Engineer: The target is adenosylmethionine decarboxylase from Zavarzinia, possibly just one domain of it: MNDQFRPSLHLLADFWDGGPLDDVALMERALVEATAACGARLLHLKLHDFGAGGGITGFALLAESHISAHSWPELGLLAVDVFVCGQSEADKALAVFRRLYRPARESVIRALRGMDPA

The starting design is a 94-residue minibinder: GHDGDGSDDDEAEAIRRLIKLIESNIERHREALPEFAQEAAEALRAVEDSDGSDDEEDYEEAITHVMFLPMTQENLQDQERLLERLRAALAALS

The predicted pose of the binder on its target:
């Protein structure tokens, strides 16, 4: 089937005032557990710690999708992008970040990509 | 009013501290970009030079490294836009 005609779900989550945001091991754990929670196979994982209490960027490549995160310790922000084939799977991935980071507040944008507007 | 309200001074100081942290983060992101570009190029060369024995793993690694570059560029752009807004906010308090 042609994937450009299948909807994909993109969750853009901003998690505020959780922590610790400068802990690369916690982000690695979050990405690995979120992958497992959505039932996906983790193909490759890359993290970069920008150092000196700065942010961490992580990218998890999954069989049919990806999860990425960037922390901004100076803002108290963890920005998480979940791009997966199922809405309930995406929510399960976000739930891992909520549990591990325990943010004080959040905003989530849900975008369906490739939807026929008719 | 104009009267040097301590609330405005506290807000300006907080903005100045955040500006300094963001400037430092922008510099660290800029310093990392050439490294990420090199990693992506090396991963792409590994895919091109493969004799088939590790093709799938090489592709997966290459995708990961290639994606890190635009992610870092986008994060850098977001920080630059935030910095611009913070500088404007600081100027408005003076």
């Amino acid at each position: 089937m042609n994937d450009q005609f299948r909807p994909s779900l993109h969750l853009l989550a901003d998690f505020w005032d959780g922590g610790p945001l400068d802990d690369v091991a916690l982000m690695e754990r979050a990405l690995v557990e979120a992958t497992a929670a959505c039932g996906a196979r983790l193909l490759h994982l890359k993290l970069h710690d920008f150092g000196a209490g700065g942010g961490i960027t992580g990218f998890a490549l999954l069989a049919e999708s990806h999860i990425s995160a960037h922390s901004w310790p100076e803002l108290g922000l963890l920005a998480v992008d979940v791009f997966v084939c199922g809405q309930s799977e995406a929510d399960k991935a976000l739930a891992v970040f909520r549990r591990l980071y325990r943010p004080a507040r959040e905003s989530v944008i849900r975008a369906l990509r490739g939807m026929d507007p008719a | 009013g104009h009267d040097g309200d301590g609330s405005d001074d506290d807000e300006a100081e907080a903005i100045r501290r955040l500006i300094k942290l963001i400037e430092s983060n922008i510099e660290r992101h800029r310093e990392a970009l050439p490294e990420f570009a090199q990693e992506a190029a090396e991963a792409l060369r590994a895919v091109e030079d493969s004799d088939g024995s590790d093709d799938e793993e090489d592709y997966e690694e290459a995708i990961t490294h290639v994606m890190f570059l635009p992610m870092t560029q986008e994060n850098l752009q977001d920080q630059e836009r935030l910095l611009e807004r913070l500088r404007a906010a600081l100027a408005a308090l003076s």

Where does it sit?

Analyst: Its two helices cover a sheet carrying target H44, K46, H48, F59, L61, H70 and W72. Helix 1 also reaches the target's F50 loop and a helix bearing E74 and L75. All structures and effects here come from calculation, not experiment. Each variant is built on and compared with the template, the best design so far.

Engineer: What does I22W/E39Q do in helix 1?

Analyst: Predicted affinity decreases. Binder I22 only grazes target E74, whereas tryptophan reaches target W72 and L75. But binder L18 loses target L75, and binder N25 loses its hydrogen bond to E74. Glutamine at 39 also reduces a salt bridge with target K46 to a hydrogen bond, so either crowding or lost charge pairing could be responsible.

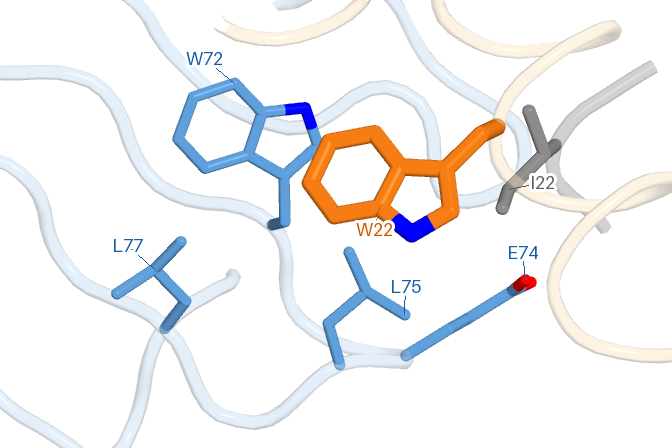
I22W near target W72, E74 and L75, with the old side chain gray, the new one orange and target residues blue. In every panel, a dashed line is a polar contact in that particular model; the description keeps to bonds found in a majority of the models.

Engineer: And M71F/N75E in helix 2?

Analyst: The calculation disfavors it. Binder residue 71 keeps target F59 but trades S68 for H66. Glutamate at 75 retains the hydrogen bond to target H70 and adds one to T57. Further along, binder T64 loses its hydrogen bond to target H44 and its contact with K46, perhaps because the rigid ring shifts the helix.

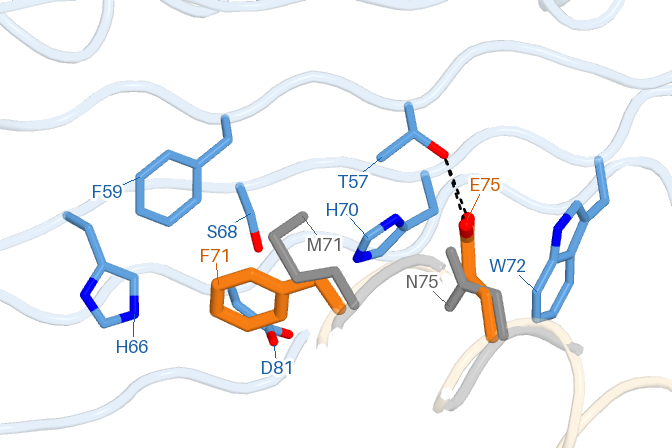
M71F/N75E with target T57, F59, H66, S68 and H70.

Engineer: How about N25S/F68G?

Analyst: It is expected to be a much weaker binder, and no reliable bound structure emerges. In the template, binder F68 spans target K46 to H48 and T57 to F59, while N25 hydrogen-bonds to target E74. Glycine removes that broad cover and tends to destabilize helices, making it the likelier culprit, though the shorter serine may contribute.

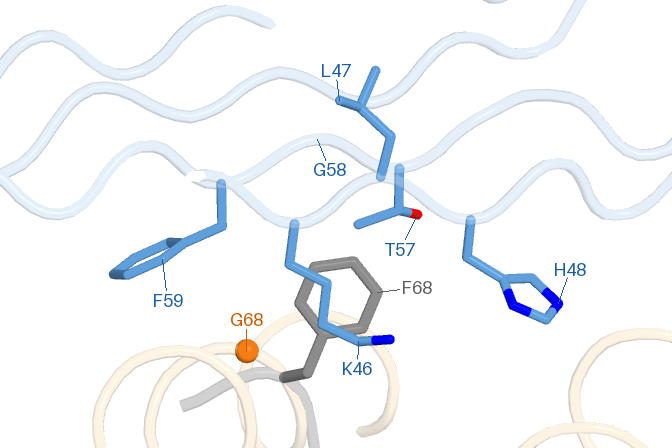
F68G beside target K46, H48, T57 and F59.

Engineer: What happens with A32L/M71I/Q79H?

Analyst: Predicted affinity decreases sharply. Leucine at binder 32 adds target H48 to alanine's contact with F50, but neighboring binder F36 loses F50. Isoleucine at 71 keeps target F59 and gives up S68, while histidine at 79 stays against target W72. Leucine may crowd its neighbor, and branched isoleucine may lack methionine's reach.

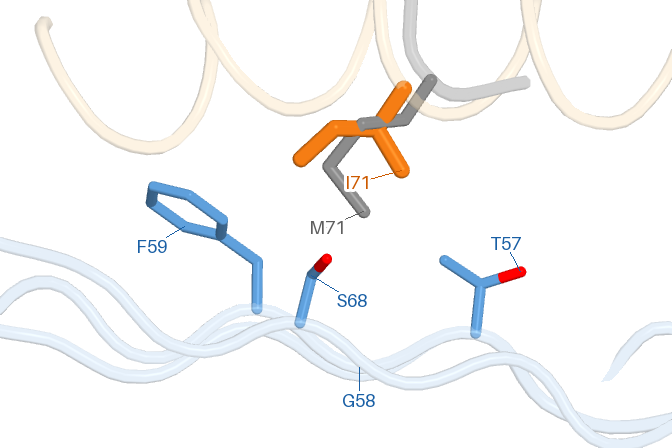
M71I near target F59 and S68.

Engineer: What about L21K/F68Y?

Analyst: This pair is expected to reduce affinity. Tyrosine at binder 68 keeps most of phenylalanine's contacts and hydrogen-bonds to the backbone of target H48 and T57. Those bonds may not repay the cost of burying a hydroxyl, and binder F36 loses target F50. Lysine at 21 lies against target E74 as leucine does, without forming a salt bridge.

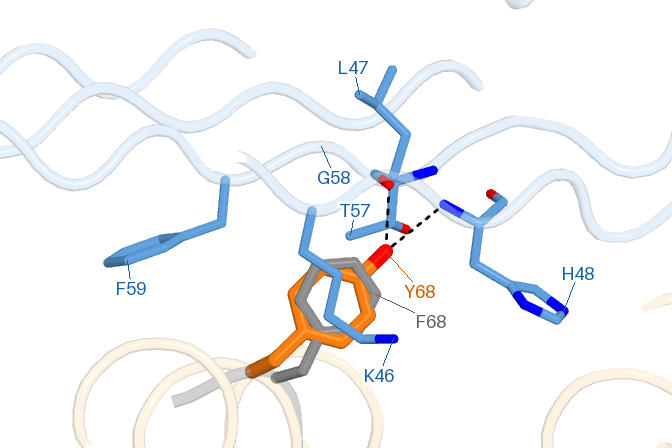
F68Y among target K46, H48, T57 and F59.

Engineer: How does E60Y/H65D/N75P fare?

Analyst: A weaker binder is expected. Tyrosine at binder 60 keeps glutamate's partners, target L43 and L61, and aspartate at 65 turns a simple contact with target K46 into a salt bridge. Proline at 75 touches target H70 and W72 but lacks asparagine's hydrogen bond to H70, although the backbone of binder M71 supplies one. Proline may strain helix 2, and binder T64 loses its bond to target H44.

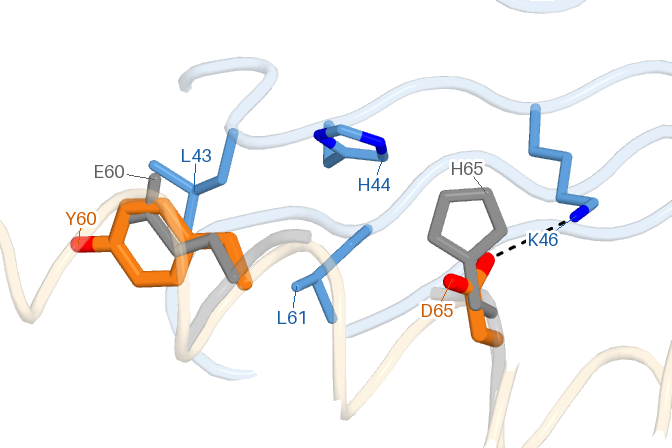
E60Y/H65D with target L43, H44, K46 and L61.

Engineer: And L21M/E61V/T72V?

Analyst: Predicted affinity increases, so this becomes the template. Binder T72 hardly reaches target F50, but valine, similar in shape with a methyl replacing the hydroxyl, rests against the ring. Binder M21 and V61 keep their predecessors' partners, target E74 and H44 respectively. Better nonpolar contact plausibly outweighs binder R28's lost hydrogen bond to the F50 backbone, but the three mutations share the credit.

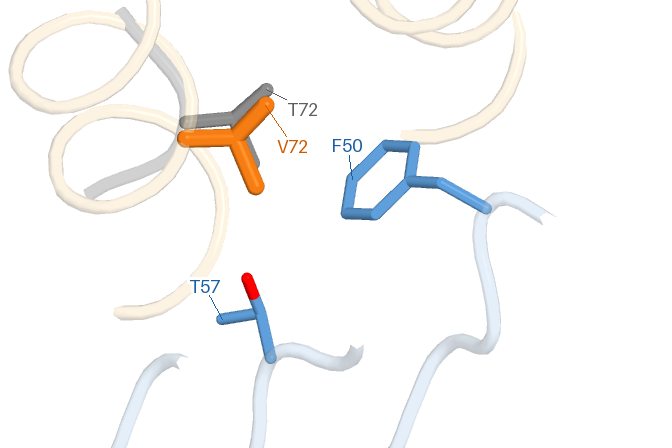
T72V beside target F50 and T57.

Engineer: What does R28F/V61I do from there?

Analyst: The calculation strongly disfavors it and cannot place the binder with confidence. In the new template, binder R28 lies against target A52 and hydrogen-bonds to its backbone, which phenylalanine's side chain cannot do. Isoleucine adds bulk where binder V61 meets target H44. Either could fit poorly, but the cause remains uncertain.

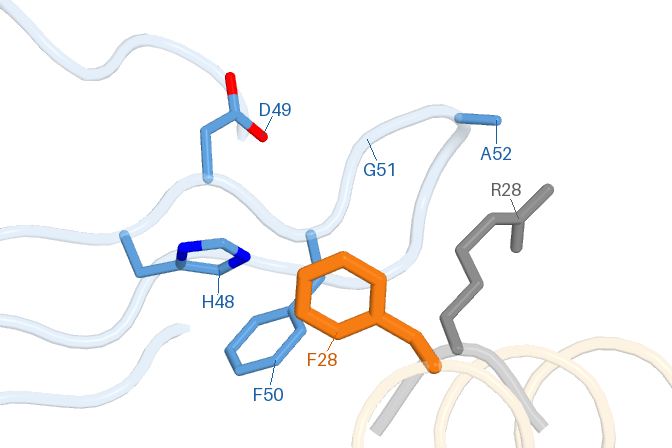
R28F, overlaid on the template's pose, near target F50, G51 and A52.

Engineer: What about H29F/F68I/Q79S?

Analyst: Expect a much weaker binder. Phenylalanine at binder 29 extends from target F50 to H70 and W72, but isoleucine at 68 loses target H48 and G58, and serine at 79 nearly lets go of W72. Binder N75 also loses its hydrogen bond to H70. A branched side chain at 68 probably covers the sheet less well than a flat ring.

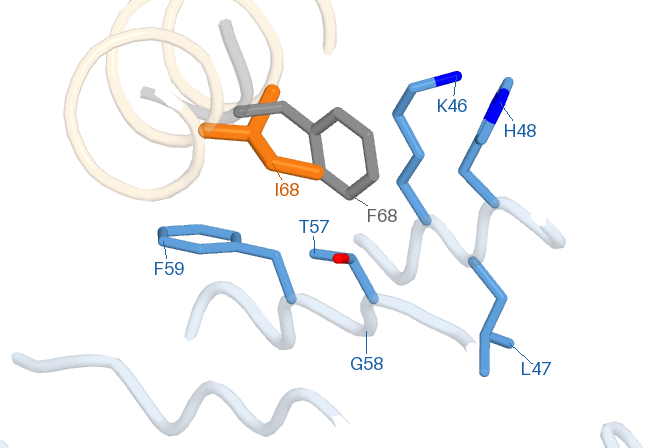
F68I against target K46, H48, T57, G58 and F59.

Engineer: And N25R/F36Y?

Analyst: Predicted affinity decreases substantially. Arginine at binder 25 gives up asparagine's hydrogen bond to target E74, instead bonding to the backbone of target G54 and S71 and touching W72. Tyrosine at 36 keeps target K46, H48 and F50 and adds a hydrogen bond to H48. Binder N75's bond to target H70 disappears, as do contacts from binder L18 and E60. These trades alone do not explain so large a decline.

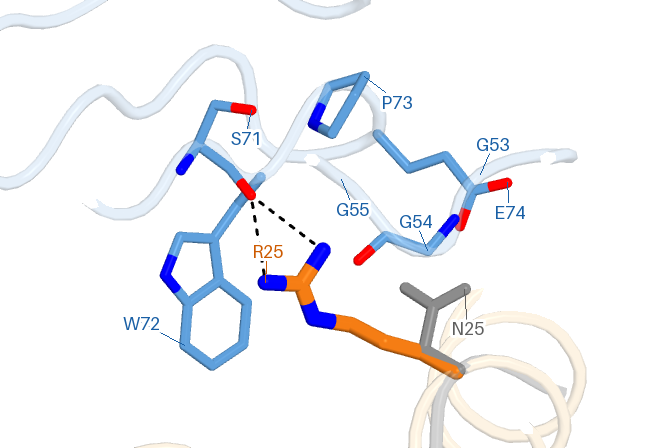
N25R near target G54, S71, W72 and E74.

Engineer: How about E39R/E60L?

Analyst: It is disfavored by the calculation. Binder E39 forms a salt bridge with target K46, whereas arginine finds no stable partner, plausibly because like charges repel. Leucine at 60 keeps target L43 but loses L61. A new hydrogen bond from binder N25 to the backbone of target G53 apparently does not compensate.

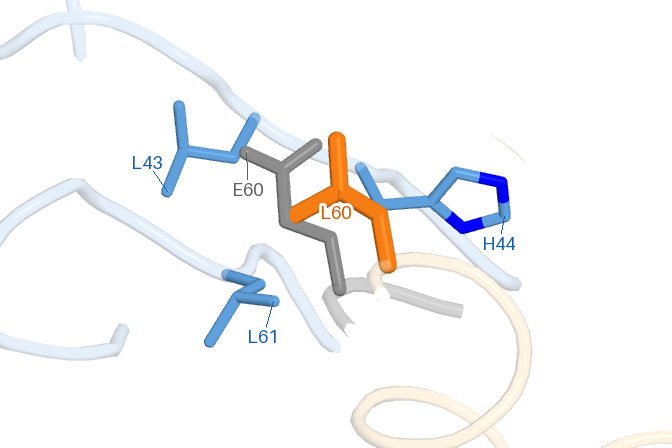
E60L with target L43, H44 and L61.

Engineer: What happens with R28W/E60I/V61N?

Analyst: These mutations are expected to reduce affinity greatly. Tryptophan at binder 28 touches target F50 and A52 but forfeits arginine's hydrogen bond to the A52 backbone. Isoleucine at 60 trades target L61 for H44, and asparagine at 61 replaces valine's nonpolar contact with H44 by a hydrogen bond. Together with R28F, this hints that a large ring suits the loop's edge poorly, though neither variant isolates it.

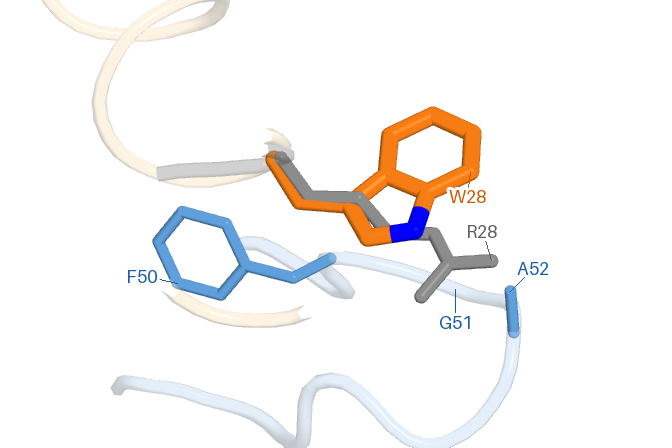
R28W beside target F50, G51 and A52.

Engineer: What about N25R/R28K?

Analyst: This pair is expected to enhance affinity, and the template takes on both. Binder R25 again bonds to the backbone of target G54 and S71 and touches W72, but now it also forms a salt bridge with E74. Lysine at 28 leaves target A52 for F50, and binder I22 gains W72, while binder N75 loses its bond to target H70. Arginine's long, charged side chain seems to suit these carbonyls and the nearby acid. Given N25R/F36Y, either that benefit depends on its neighbors or the tyrosine masks it.

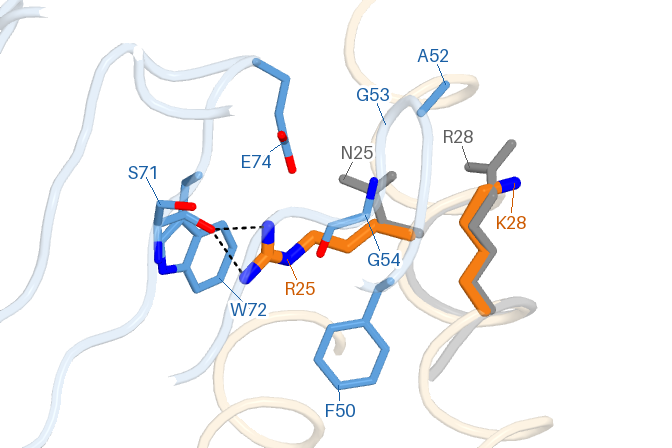
N25R/R28K with target F50, A52, G54, S71, W72 and E74.

Engineer: And H2R/H29Y/N75Y?

Analyst: Predicted affinity decreases steeply. Binder residue 2, in a loop, has no lasting target contact either way. Tyrosine at 29 meets target F50 as histidine does, and tyrosine at 75 meets target H70 and W72 as asparagine does. The larger rings may be hard to accommodate, but the contacts offer no explanation.

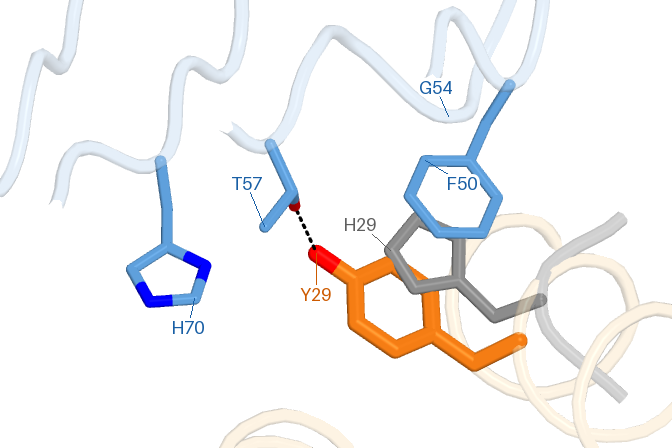
H29Y near target F50, G54, T57 and H70.

Engineer: How does V61A/L82W fare?

Analyst: It is expected to be a weaker binder. Binder L82 only brushes target W72 and L75, while tryptophan settles against L75. Alanine at 61 still touches target H44, and binder T64 regains its hydrogen bond there. The smaller side chain may cover H44 less well, but the contacts do not clearly account for the loss.

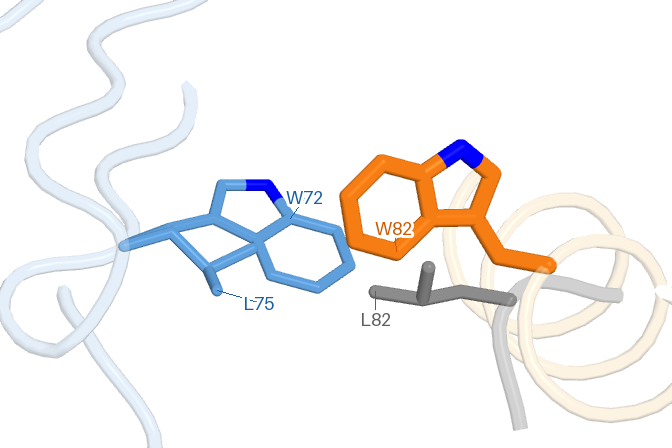
L82W beside target W72 and L75.

Engineer: What does T64H/N75W/Q79L do?

Analyst: The calculation disfavors it heavily. Histidine at binder 64 keeps threonine's partners, adds target L45 and L61, and hydrogen-bonds to target H44 and the K46 backbone. Tryptophan at 75 trades target W72 for A79, while leucine at 79 stays on W72. Meanwhile, binder R25 loses its salt bridge to target E74, and binder K28 loses F50. Extra bulk on helix 2 may disturb how helix 1 sits.

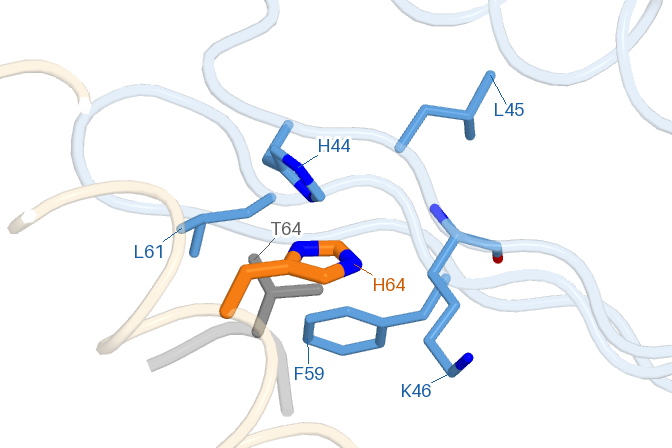
T64H among target H44, L45, K46, F59 and L61.

Engineer: Which design comes out best overall?

Analyst: The one carrying L21M/N25R/R28K/E61V/T72V, with a confidently modelled interface and much higher predicted affinity than the start: GHDGDGSDDDEAEAIRRLIKMIESRIEKHREALPEFAQEAAEALRAVEDSDGSDDEEDYEVAITHVMFLPMVQENLQDQERLLERLRAALAALS

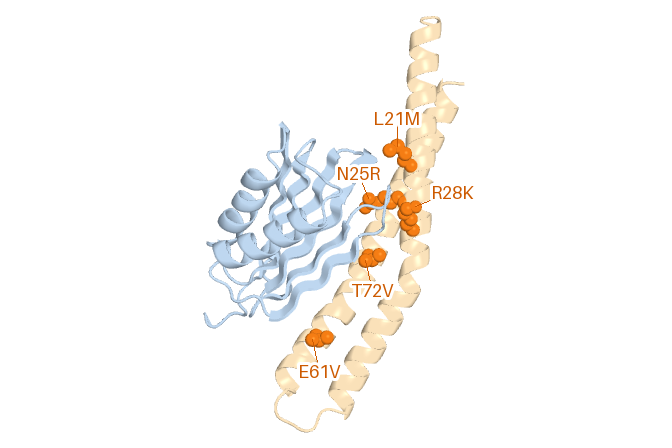
The final complex, with the target pale blue, the binder pale orange and side chains that differ from the start as orange spheres.

Engineer: So what does this target want from a binder?

Analyst: The predictions favor largely nonpolar cover across the sheet. Binder F68 supplies a flat ring over target K46, H48, T57 and F59, flanked by compact T64 and flexible M67 and M71. Binder V61 covers target H44, while K28, H29, A32, F36 and V72 surround target F50.

Complementary charges frame that core, with an acid at binder 39 for target K46 and, alongside K28, arginine at 25 for target E74 and nearby backbone carbonyls. Binder M21 also meets E74, and I22, N75 and Q79 border target W72.

The calculation disfavors variants that replace binder F68 or M71, remove the negative charge at 39, or put large rings at 28, 29 or 75. Since mutations always come in groups here, each of those warnings is an inference. Extra hydrogen bonds or bulk often accompany lower predicted affinity, so judge each new contact by what the rest of the interface gives up.